Client: The target is the regulatory protein RecX from Thermotogales, and the binder is an antibody Fv. Where on the target does it sit?

Target sequence: MRKRRQSKYELQSNRNNLDSFESHNEWEDEKGYQNSKQLNRSSKKRAKSDPLSVALRFIKFRARSQWEVENRLKKEGFSDEVINQTIEKLKESGFIDDEKFAYLYAYDSLVIHYKGPYRIRYELRQLHVDEYVIEDAIKKVLEEVDVQEIIEKLTKGLDEHKKREKLYRHGFGGDW

Starting design: VH: QVQLQESGPGLVKPSETLSLTCTVSGFSDSNQAVHWVRQAPGKGLEWLGVITYFGLFDYNTPFTSRLTISVDTSKNQFSLKLSSVTAADTAVYYCARITSKPKFHWGQGTLVTVSS VL: EIVLTQSPDFQSVTPKEKVTITCRASQSVFLFLHWYQQKPDQSPKLLIKHTSTSASGIPSRFSGSGSGTDFTLTINSLEAEDAATYYCQQYLLPFFTFGQGTKLEIK

The two are predicted to dock like this:
Amino acid sequence: MRKRRQSKYELQSNRNNLDSFESHNEWEDEKGYQNSKQLNRSSKKRAKSDPLSVALRFIKFRARSQWEVENRLKKEGFSDEVINQTIEKLKESGFIDDEKFAYLYAYDSLVIHYKGPYRIRYELRQLHVDEYVIEDAIKKVLEEVDVQEIIEKLTKGLDEHKKREKLYRHGFGGDW
Amino acid sequence: QVQLQESGPGLVKPSETLSLTCTVSGFSDSNQAVHWVRQAPGKGLEWLGVITYFGLFDYNTPFTSRLTISVDTSKNQFSLKLSSVTAADTAVYYCARITSKPKFHWGQGTLVTVSS
Amino acid sequence: EIVLTQSPDFQSVTPKEKVTITCRASQSVFLFLHWYQQKPDQSPKLLIKHTSTSASGIPSRFSGSGSGTDFTLTINSLEAEDAATYYCQQYLLPFFTFGQGTKLEIK
């Protein structure tokens, strides 16, 4: 067996976990966007940090996965019990919605960053989204988007060998 | 079936506080976020803010100094108070459930006139 | 804040014509955009959800398209009953905004 370079899916997943998603996405957090709204009543309320207030500030920049909100609350020092209770309240009220998050992630990845389903699936697994939610999101995006047009834009001007190589690197596999 | 009903005075004097209540009844999907939206006569829809039954809230930026949204979970009632009103606050006020999930429910709206 | 700008503000139209209303967002809202129809003295009625999905009971002449920052509501063969004001609304985050509205009148 010849020695292989590391799979570009594995390299891409390792390099573009949450950081890649945030750095290449219109969804990047902006410093000033949320400040005035978070201070709408009193500066004293900021001194009484509670898990719901922390989560709200985090969610207001963009949709977040459940796992991202959990990690944010862990970084703030809340116990697992408090985190679990907070997460359930946010899910019940619709402030956390992994179905919406997975769809947004998949759409942005495909339409903006020209990432194919193999890479999207791998990246969403790194964000701890349920497998059924991932597959449903990819299915919905593929039904709504002209993937052949995206492939044409991505591979414009390439011969067939370079076209196949680029499609593979971007997570489209050999089926396209 | 979920119903939202706004109630409150139809007339408020300038400089006073406008107070409204939204009562939510019927089937609920455990999602108790309520949005307040208003529409001045002949104008467009204006989002005022959101509150959940557990007290998460936020306001549209222009209203942060005058608006208070609250909830009484024992009565399933959401309240809106807008202080220091002027004629510009004359509008139809709606409460609504407008989430990323499937059901959209608007109240009928209640007209509030700010006049001497 | 995500600002939605509709065009045109007002249009006088002839029955059976095709009507196009646009909505532009100040930043991407992906596909998280709704269209409402509001007739005089009524609450807004959901017309198109999630950019392109017709709400229950909406005539097939209404369609939506777009993504990101540019969205279109199309009425393929206008009926007299379609005289109304139309609003786009973003729901990308639970802090909503509405477009300023487009009023359609029948000639």
């Amino acid at each position: 067996m010849r020695k292989r370079r590391q799979s570009k899916y594995e390299l891409q997943s390792n390099r573009n976990n949450l950081d890649s998603f945030e750095s290449h996405n219109e969804w990047e957090d902006e410093k000033g966007y949320q400040n005035s709204k978070q201070l709408n009543r009193s500066s004293k309320k900021r001194a009484k940090s509670d898990p719901l207030s922390v989560a709200l500030r985090f969610i207001k920049f963009r949709a977040r996965s459940q796992w991202e909100v959990e990690n944010r609350l862990k970084k703030e020092g809340f116990s697992d019990e408090v985190i679990n209770q907070t997460i359930e309240k946010l899910k019940e009220s619709g402030f956390i919605d992994d179905e919406k998050f997975a769809y947004l992630y998949a759409y942005d990845s495909l339409v903006i960053h020209y990432k194919g389903p193999y890479r999207i699936r791998y990246e969403l697994r790194q964000l701890h989204v349920d497998e059924y939610v991932i597959e449903d999101a990819i299915k919905k995006v593929l039904e709504e988007v002209d993937v052949q047009e995206i492939i044409e834009k991505l591979t414009k001007g390439l011969d067939e060998h370079k076209k196949r190589e680029k499609l593979y690197r971007h997570g489209f596999g050999g089926d396209w | 079936q979920v119903q939202l009903q706004e109630s409150g005075p139809g007339l408020v004097k300038p400089s006073e506080t406008l107070s409204l209540t939204c009562t939510v009844s019927g089937f609920s999907d455990s999602n108790q976020a309520v949005h307040w939206v208003r529409q001045a006569p002949g104008k467009g829809l204006e989002w005022l803010g959101v509150i959940t039954y557990f007290g998460l809230f936020d306001y549209n930026t222009p209203f942060t100094s005058r608006l208070t949204i609250s909830v009484d979970t024992s009565k399933n009632q959401f309240s809106l108070k807008l202080s220091s009103v002027t004629a510009a606050d004359t509008a139809v006020y709606y409460c609504a459930r407008i989430t990323s999930k499937p059901k959209f429910h608007w109240g009928q709206g209640t007209l509030v006139t700010v006049s001497s | 804040e995500i600002v939605l700008t509709q065009s045109p503000d007002f249009q006088s139209v002839t029955p059976k014509e095709k009507v196009t209303i646009t909505c532009r967002a100040s930043q991407s809202v992906f596909l998280f955009l709704h269209w409402y129809q509001q007739k005089p003295d009524q609450s807004p009625k959901l017309l198109i959800k999630h950019t392109s999905t017709s709400a229950s009971g909406i005539p097939s002449r209404f369609s939506g398209s777009g993504s990101g920052t540019d969205f279109t509501l199309t009425i393929n063969s206008l009926e007299a009953e379609d005289a109304a004001t139309y609003y786009c609304q973003q729901y990308l985050l639970p802090f909503f905004t509405f477009g300023q509205g487009t009023k359609l009148e029948i000639k």

Consultant: On a mostly helical site. The heavy chain covers a hydrophobic patch around target Leu52, Leu56 and Phe95, with a salt bridge to Lys60. The light chain shares that patch and extends to target Arg62, Ala63 and the helix running through Lys100 to Asp108. Residues are numbered sequentially along each chain. All structures and outcomes here are computed, with nothing measured in a lab. Each candidate is built on the best design so far, the reference, and compared with it.

Client: What does light-chain leucine 31 to tyrosine do?

Consultant: It gives a predicted loss. This CDR-L1 leucine lies against target Tyr103, Tyr107 and Glu144. A larger ring may fit poorly there, but the candidate has no reliable pose to confirm that.

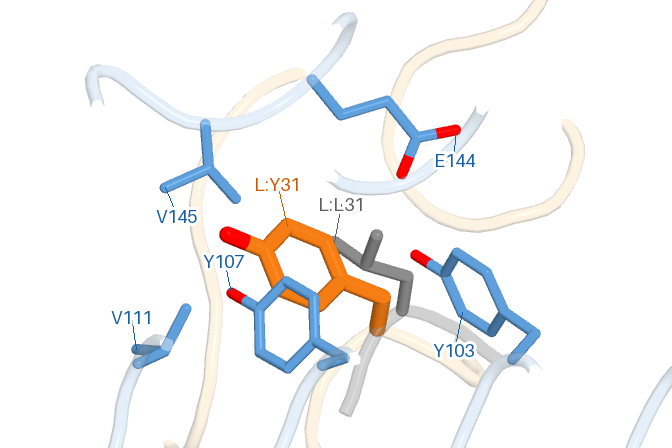
Light-chain leucine 31 to tyrosine, overlaid on the earlier pose, with the old side chain gray, the new one orange and target residues, including Tyr103, Tyr107 and Glu144, blue. Each close-up shows one of several predicted models, with close polar atoms joined by dashes; the text counts only contacts that most of the models share.

Client: And heavy-chain leucine 56 to isoleucine?

Consultant: That is predicted to bind worse. The leucine, in CDR-H2, meets target Leu52 and Leu56. Isoleucine is similarly hydrophobic but branches nearer the backbone, so shape may matter, although its placement is too uncertain to tell.

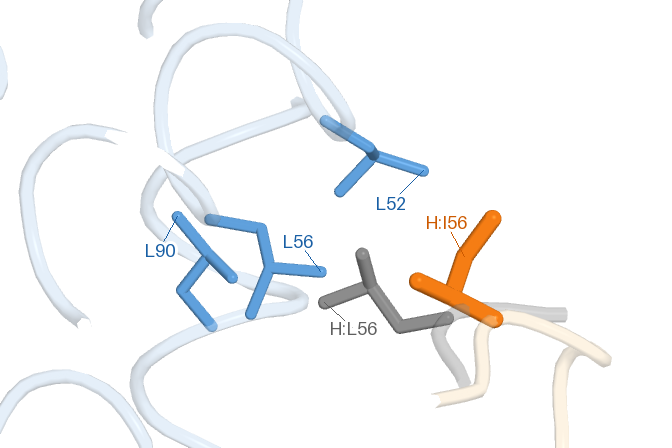
Heavy-chain leucine 56 to isoleucine, overlaid on the earlier pose beside target Leu52, Leu56 and Leu90.

Client: What about light-chain leucine 31 to tyrosine together with light-chain leucine 92 to asparagine?

Consultant: The pair is a predicted loss. In CDR-L3, Leu92 rests on target Leu104 and hydrogen-bonds through its backbone to Lys100. The new contacts cannot be assigned confidently, and since the tyrosine is unfavorable alone, the asparagine's share is unclear.

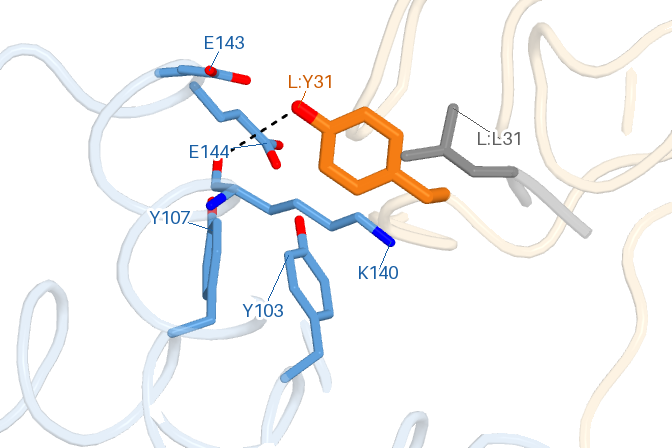
Light-chain leucine 31 to tyrosine, near target Tyr103, Tyr107 and Glu144.

Client: How does light-chain proline 94 to isoleucine fare?

Consultant: It is predicted to bind better and becomes the reference. The CDR-L3 proline touches only target Phe95, whereas isoleucine, in a shifted pose, also reaches target Leu56 and Lys60. It plausibly covers more of the hydrophobic patch, and removing proline may also free the loop to adjust.

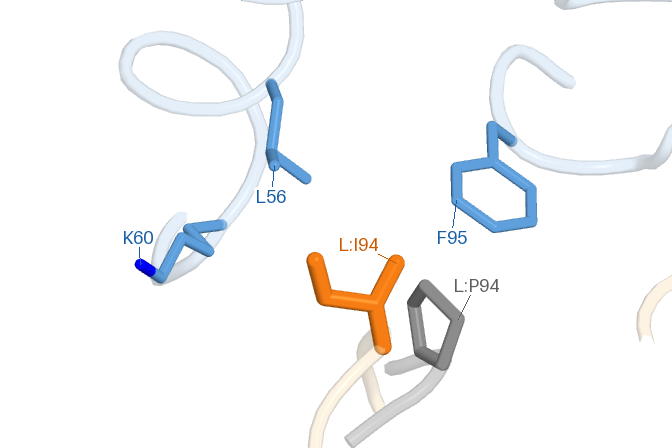
Light-chain proline 94 to isoleucine, with the old binder overlaid on the new pose, by target Leu56, Lys60 and Phe95.

Client: What happens with light-chain leucine 92 to asparagine alone?

Consultant: The predicted loss is large, and no dependable pose emerges. Leucine's hydrogen bond to target Lys100 uses backbone atoms that asparagine also has. The likelier cost is therefore putting a polar amide where a nonpolar side chain meets target Leu104.

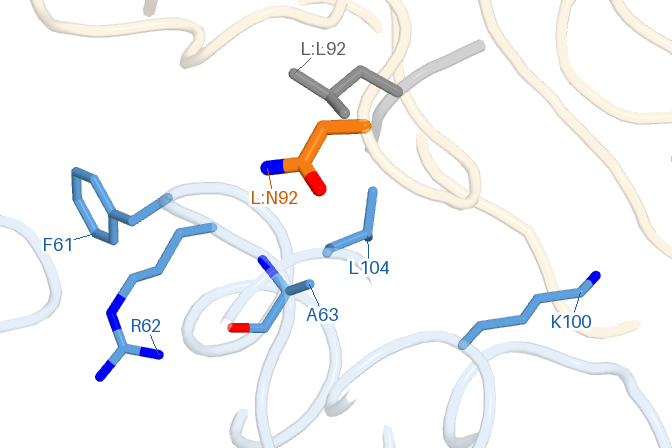
Light-chain leucine 92 to asparagine, with target Lys100, Leu104 and Phe61 to Ala63.

Client: And light-chain phenylalanine 30 to tyrosine?

Consultant: A predicted gain, which is carried forward. In the reference, this CDR-L1 ring lies on target Leu104 and Tyr107. Tyrosine keeps both as the pose adjusts, and also contacts and hydrogen-bonds to target Asp108. Its hydroxyl appears to give the carboxylate a partner without sacrificing the ring's packing.

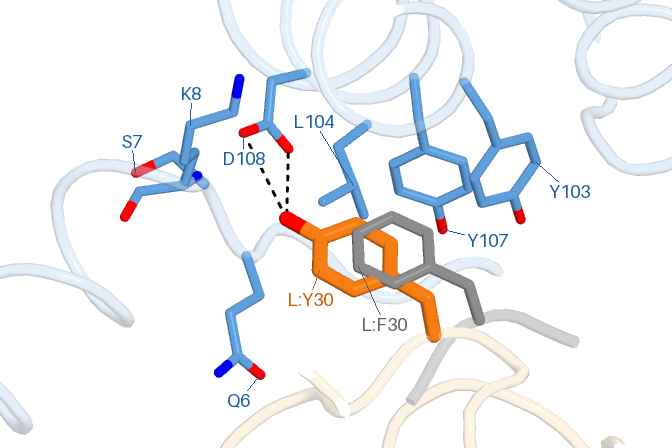
Light-chain phenylalanine 30 to tyrosine, beside target Tyr103, Leu104, Tyr107 and Asp108.

Client: What comes of heavy-chain leucine 56 to tyrosine?

Consultant: Binding is predicted to be worse. Leucine now contacts target Leu52, Leu56 and Phe95, and tyrosine gives up Leu52. The pose moves, and light-chain Leu93 leaves target Ala63. A broad, rigid ring may be unable to settle into this patch.

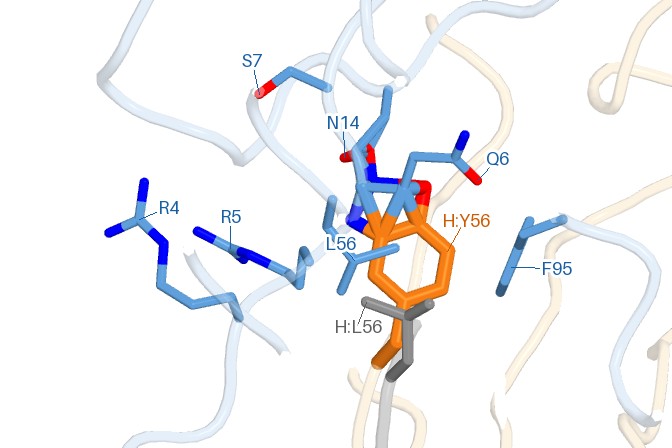
Heavy-chain leucine 56 to tyrosine, with the old binder overlaid on the new pose, near target Leu56 and Phe95.

Client: How about light-chain leucine 93 to glycine?

Consultant: Probably a predicted loss, though with some doubt. This CDR-L3 leucine leans on target Ala63, while glycine only grazes target Lys100. The shifted pose brings light-chain Leu31 against target Tyr103, but that may not repay the missing side chain and a floppier loop.

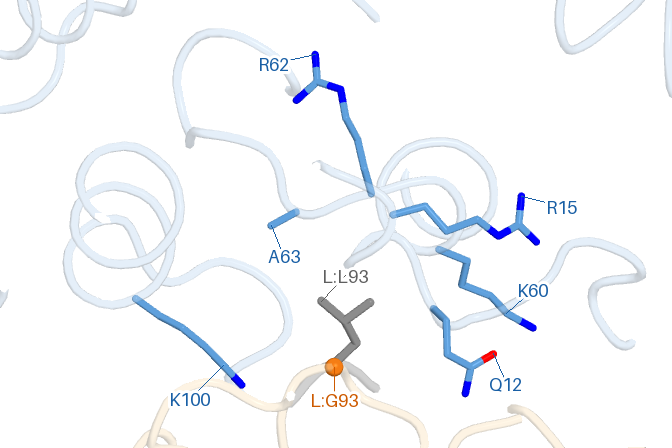
Light-chain leucine 93 to glycine, with target Lys60, Arg62, Ala63 and Lys100.

Client: What about heavy-chain leucine 56 to methionine plus light-chain leucine 31 to lysine?

Consultant: Together they are predicted to bind better, so both enter the reference. Methionine keeps target Leu52, Leu56 and Phe95 and adds Leu90, perhaps because its flexible, unbranched chain reaches where isoleucine and tyrosine cannot. Light-chain Leu31 by now only brushes target Tyr103 and Glu144, whereas lysine lies against Glu144. Their opposite charges could help, though no salt bridge is modelled. The pose also shifts, bringing light-chain Phe95 onto target Phe61. Neither edit can take the credit alone.

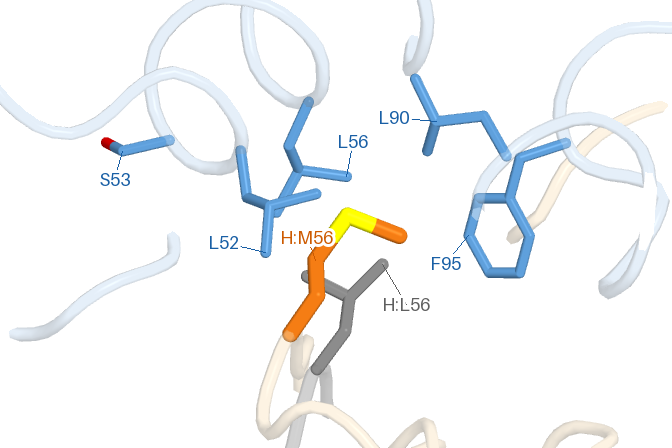
Heavy-chain leucine 56 to methionine, among target Leu52, Leu56, Leu90 and Phe95.

Client: What does heavy-chain lysine 101 to methionine do?

Consultant: It is predicted to bind far worse. Neither residue at this CDR-H3 position has a consistent target contact. The pose changes and heavy-chain Thr52 loses target Phe95, but the contacts hardly explain so large an effect. The lysine may matter indirectly, through charge or loop shape.

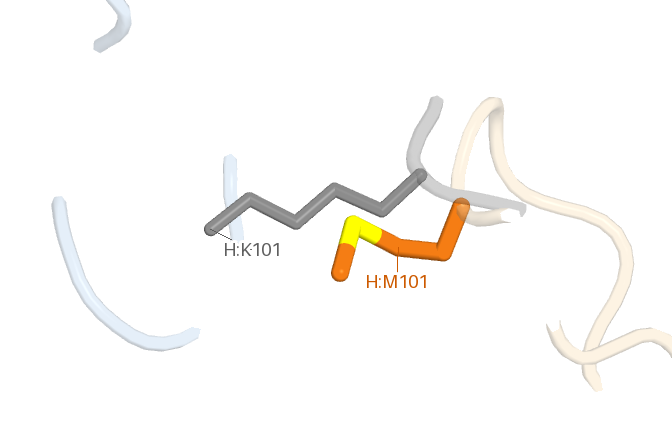
Heavy-chain lysine 101 to methionine, with the old binder overlaid on the new pose and no target residue close enough to draw.

Client: And light-chain leucine 93 to phenylalanine?

Consultant: That brings a large predicted loss. Leucine now spans target Phe61, Arg62 and Ala63, and phenylalanine retains only Ala63. As the pose shifts, light-chain Ile94 loses target Lys60, light-chain Phe95 loses target Phe61, and heavy-chain Thr52 loses target Phe95. Taken with the glycine result, this suggests the target loop suits a medium-sized aliphatic side chain.

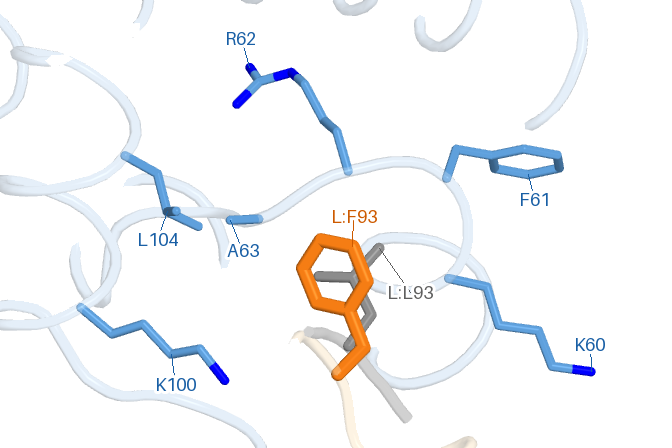
Light-chain leucine 93 to phenylalanine, beside target Lys60, Phe61, Arg62 and Ala63.

Client: How does heavy-chain methionine 56 to leucine fare with heavy-chain lysine 101 to methionine?

Consultant: The combination is a predicted loss. In an altered pose, leucine keeps target Leu52, Leu56 and Phe95 but misses Leu90, and position 101 still has no stable partner. The edit at 101 costs more alone, so this result does not establish that methionine beats leucine at 56.

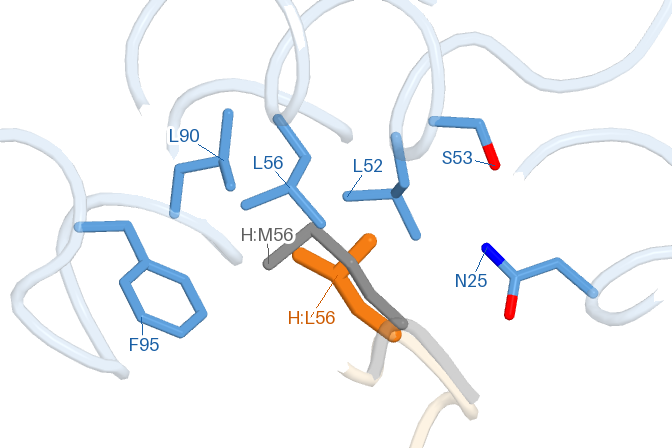
Heavy-chain methionine 56 to leucine, with the old binder overlaid on the new pose, by target Leu52, Leu56, Leu90 and Phe95.

Client: And heavy-chain alanine 33 to valine with heavy-chain lysine 101 to methionine?

Consultant: This candidate is predicted to bind worse. The CDR-H1 alanine skims target Phe95, while valine meets target Ser93 in a shifted pose. Position 101 again makes no lasting contact. The drop is milder than with the edit at 101 alone, but valine's effect by itself is unknown.

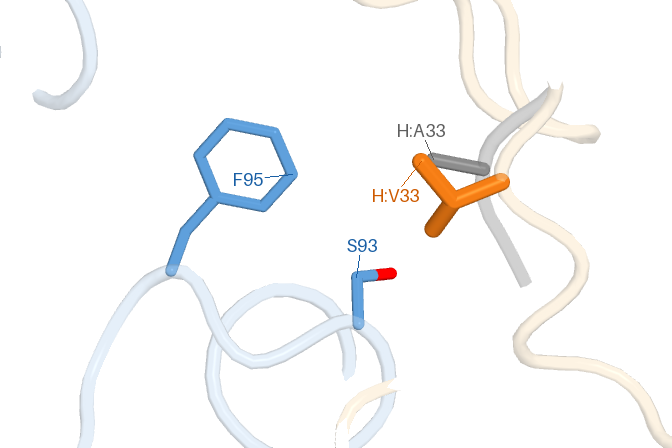
Heavy-chain alanine 33 to valine, near target Ser93 and Phe95.

Client: What about heavy-chain serine 30 to arginine?

Consultant: Predicted binding is about the same, so the reference stays. Although the pose moves, neither residue at this CDR-H1 position engages the target steadily, which may be why the added charge matters little.

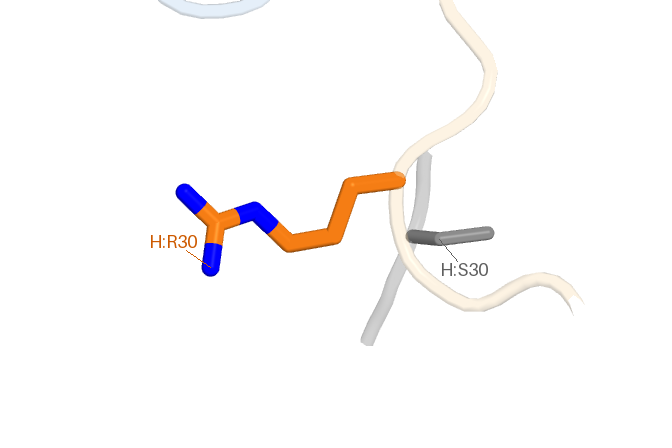
Heavy-chain serine 30 to arginine, with no target residue near enough to show.

Client: What comes of heavy-chain serine 100 to lysine?

Consultant: The prediction is essentially unchanged. This CDR-H3 serine has no firm contact in the reference. Lysine reaches target Gly94, and the shifted pose sets heavy-chain Asn31 against target Glu92. These extra contacts bring no evident benefit, and the edit is not kept.

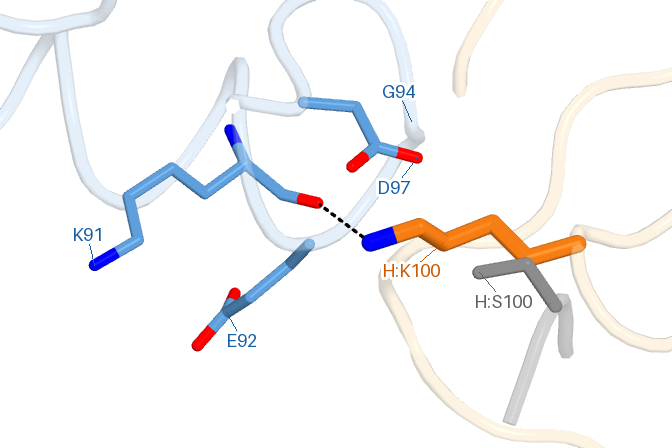
Heavy-chain serine 100 to lysine, with target Lys91, Glu92, Gly94 and Asp97.

Client: And heavy-chain serine 100 to histidine?

Consultant: It comes out about level in the predictions, so serine remains. Histidine makes a glancing contact with target Asp97 that serine lacks. With the pose change, heavy-chain Asn31 gains target Glu92 while light-chain Leu93 loses target Ala63, possibly an even trade.

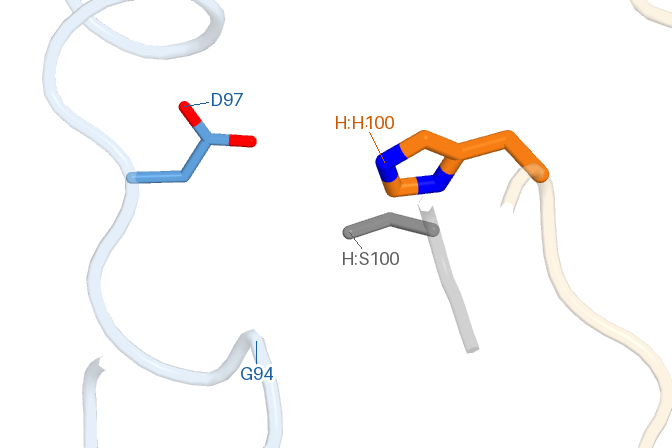
Heavy-chain serine 100 to histidine, near target Gly94 and Asp97.

Client: How does light-chain isoleucine 94 to phenylalanine do?

Consultant: There is no clear predicted change, and isoleucine stays. The ring keeps target Lys60 and Phe95 and adds Ile59, while heavy-chain Asn31 meets target Glu92 in the adjusted pose. This position seems to accept either hydrophobic shape without rewarding extra bulk.

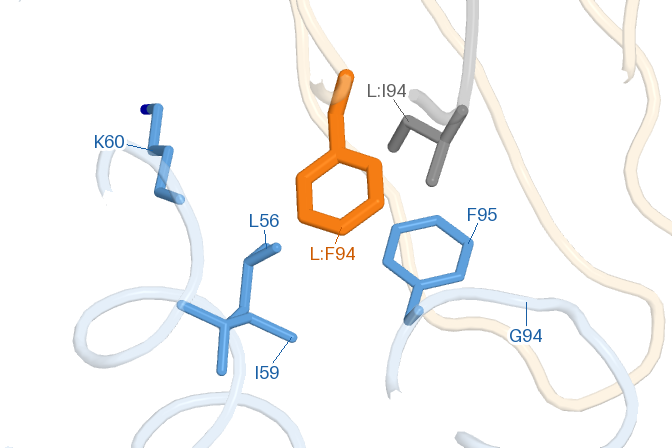
Light-chain isoleucine 94 to phenylalanine, beside target Ile59, Lys60 and Phe95.

Client: Which design is best overall?

Consultant: The one combining light-chain phenylalanine 30 to tyrosine, leucine 31 to lysine and proline 94 to isoleucine with heavy-chain leucine 56 to methionine. It is predicted to bind far better than the start, and its interface is modelled with confidence.

Final design: VH: QVQLQESGPGLVKPSETLSLTCTVSGFSDSNQAVHWVRQAPGKGLEWLGVITYFGMFDYNTPFTSRLTISVDTSKNQFSLKLSSVTAADTAVYYCARITSKPKFHWGQGTLVTVSS VL: EIVLTQSPDFQSVTPKEKVTITCRASQSVYKFLHWYQQKPDQSPKLLIKHTSTSASGIPSRFSGSGSGTDFTLTINSLEAEDAATYYCQQYLLIFFTFGQGTKLEIK

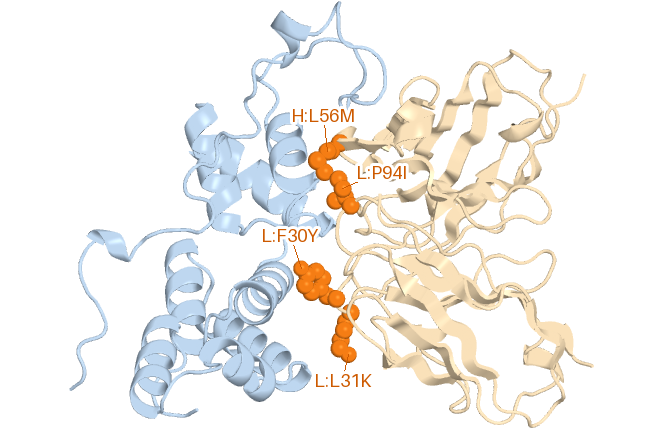
The whole final complex, with the target pale blue, the binder pale orange and side chains that differ from the start as orange spheres.

Client: So what does this target want from a binder?

Consultant: The predictions favor well-fitted hydrophobic side chains on the patch around target Leu52, Leu56 and Phe95. That means isoleucine or phenylalanine at light-chain 94, and methionine or leucine at heavy-chain 56, with methionine's gain seen only alongside light-chain Lys31, next to target Glu144. Heavy-chain Thr52 and Phe54 add packing, and heavy-chain Asp58 pairs with target Lys60, though no candidate tests these.

Along the target helix, the preference is for tyrosine at light-chain 30, hydrogen-bonding to target Asp108, and nonpolar leucine at light-chain 92. Light-chain Phe32 also lies on that helix, while the backbones of light-chain 91 and 92 hold target Lys100. Light-chain Leu93 suits the target loop from Phe61 to Ala63.

The predictions argue against tyrosine at light-chain 31, asparagine at 92, and phenylalanine or probably glycine at 93. On the heavy chain, they disfavor isoleucine or tyrosine at 56, and favor keeping Lys101 over methionine even though it has no steady contact with the target.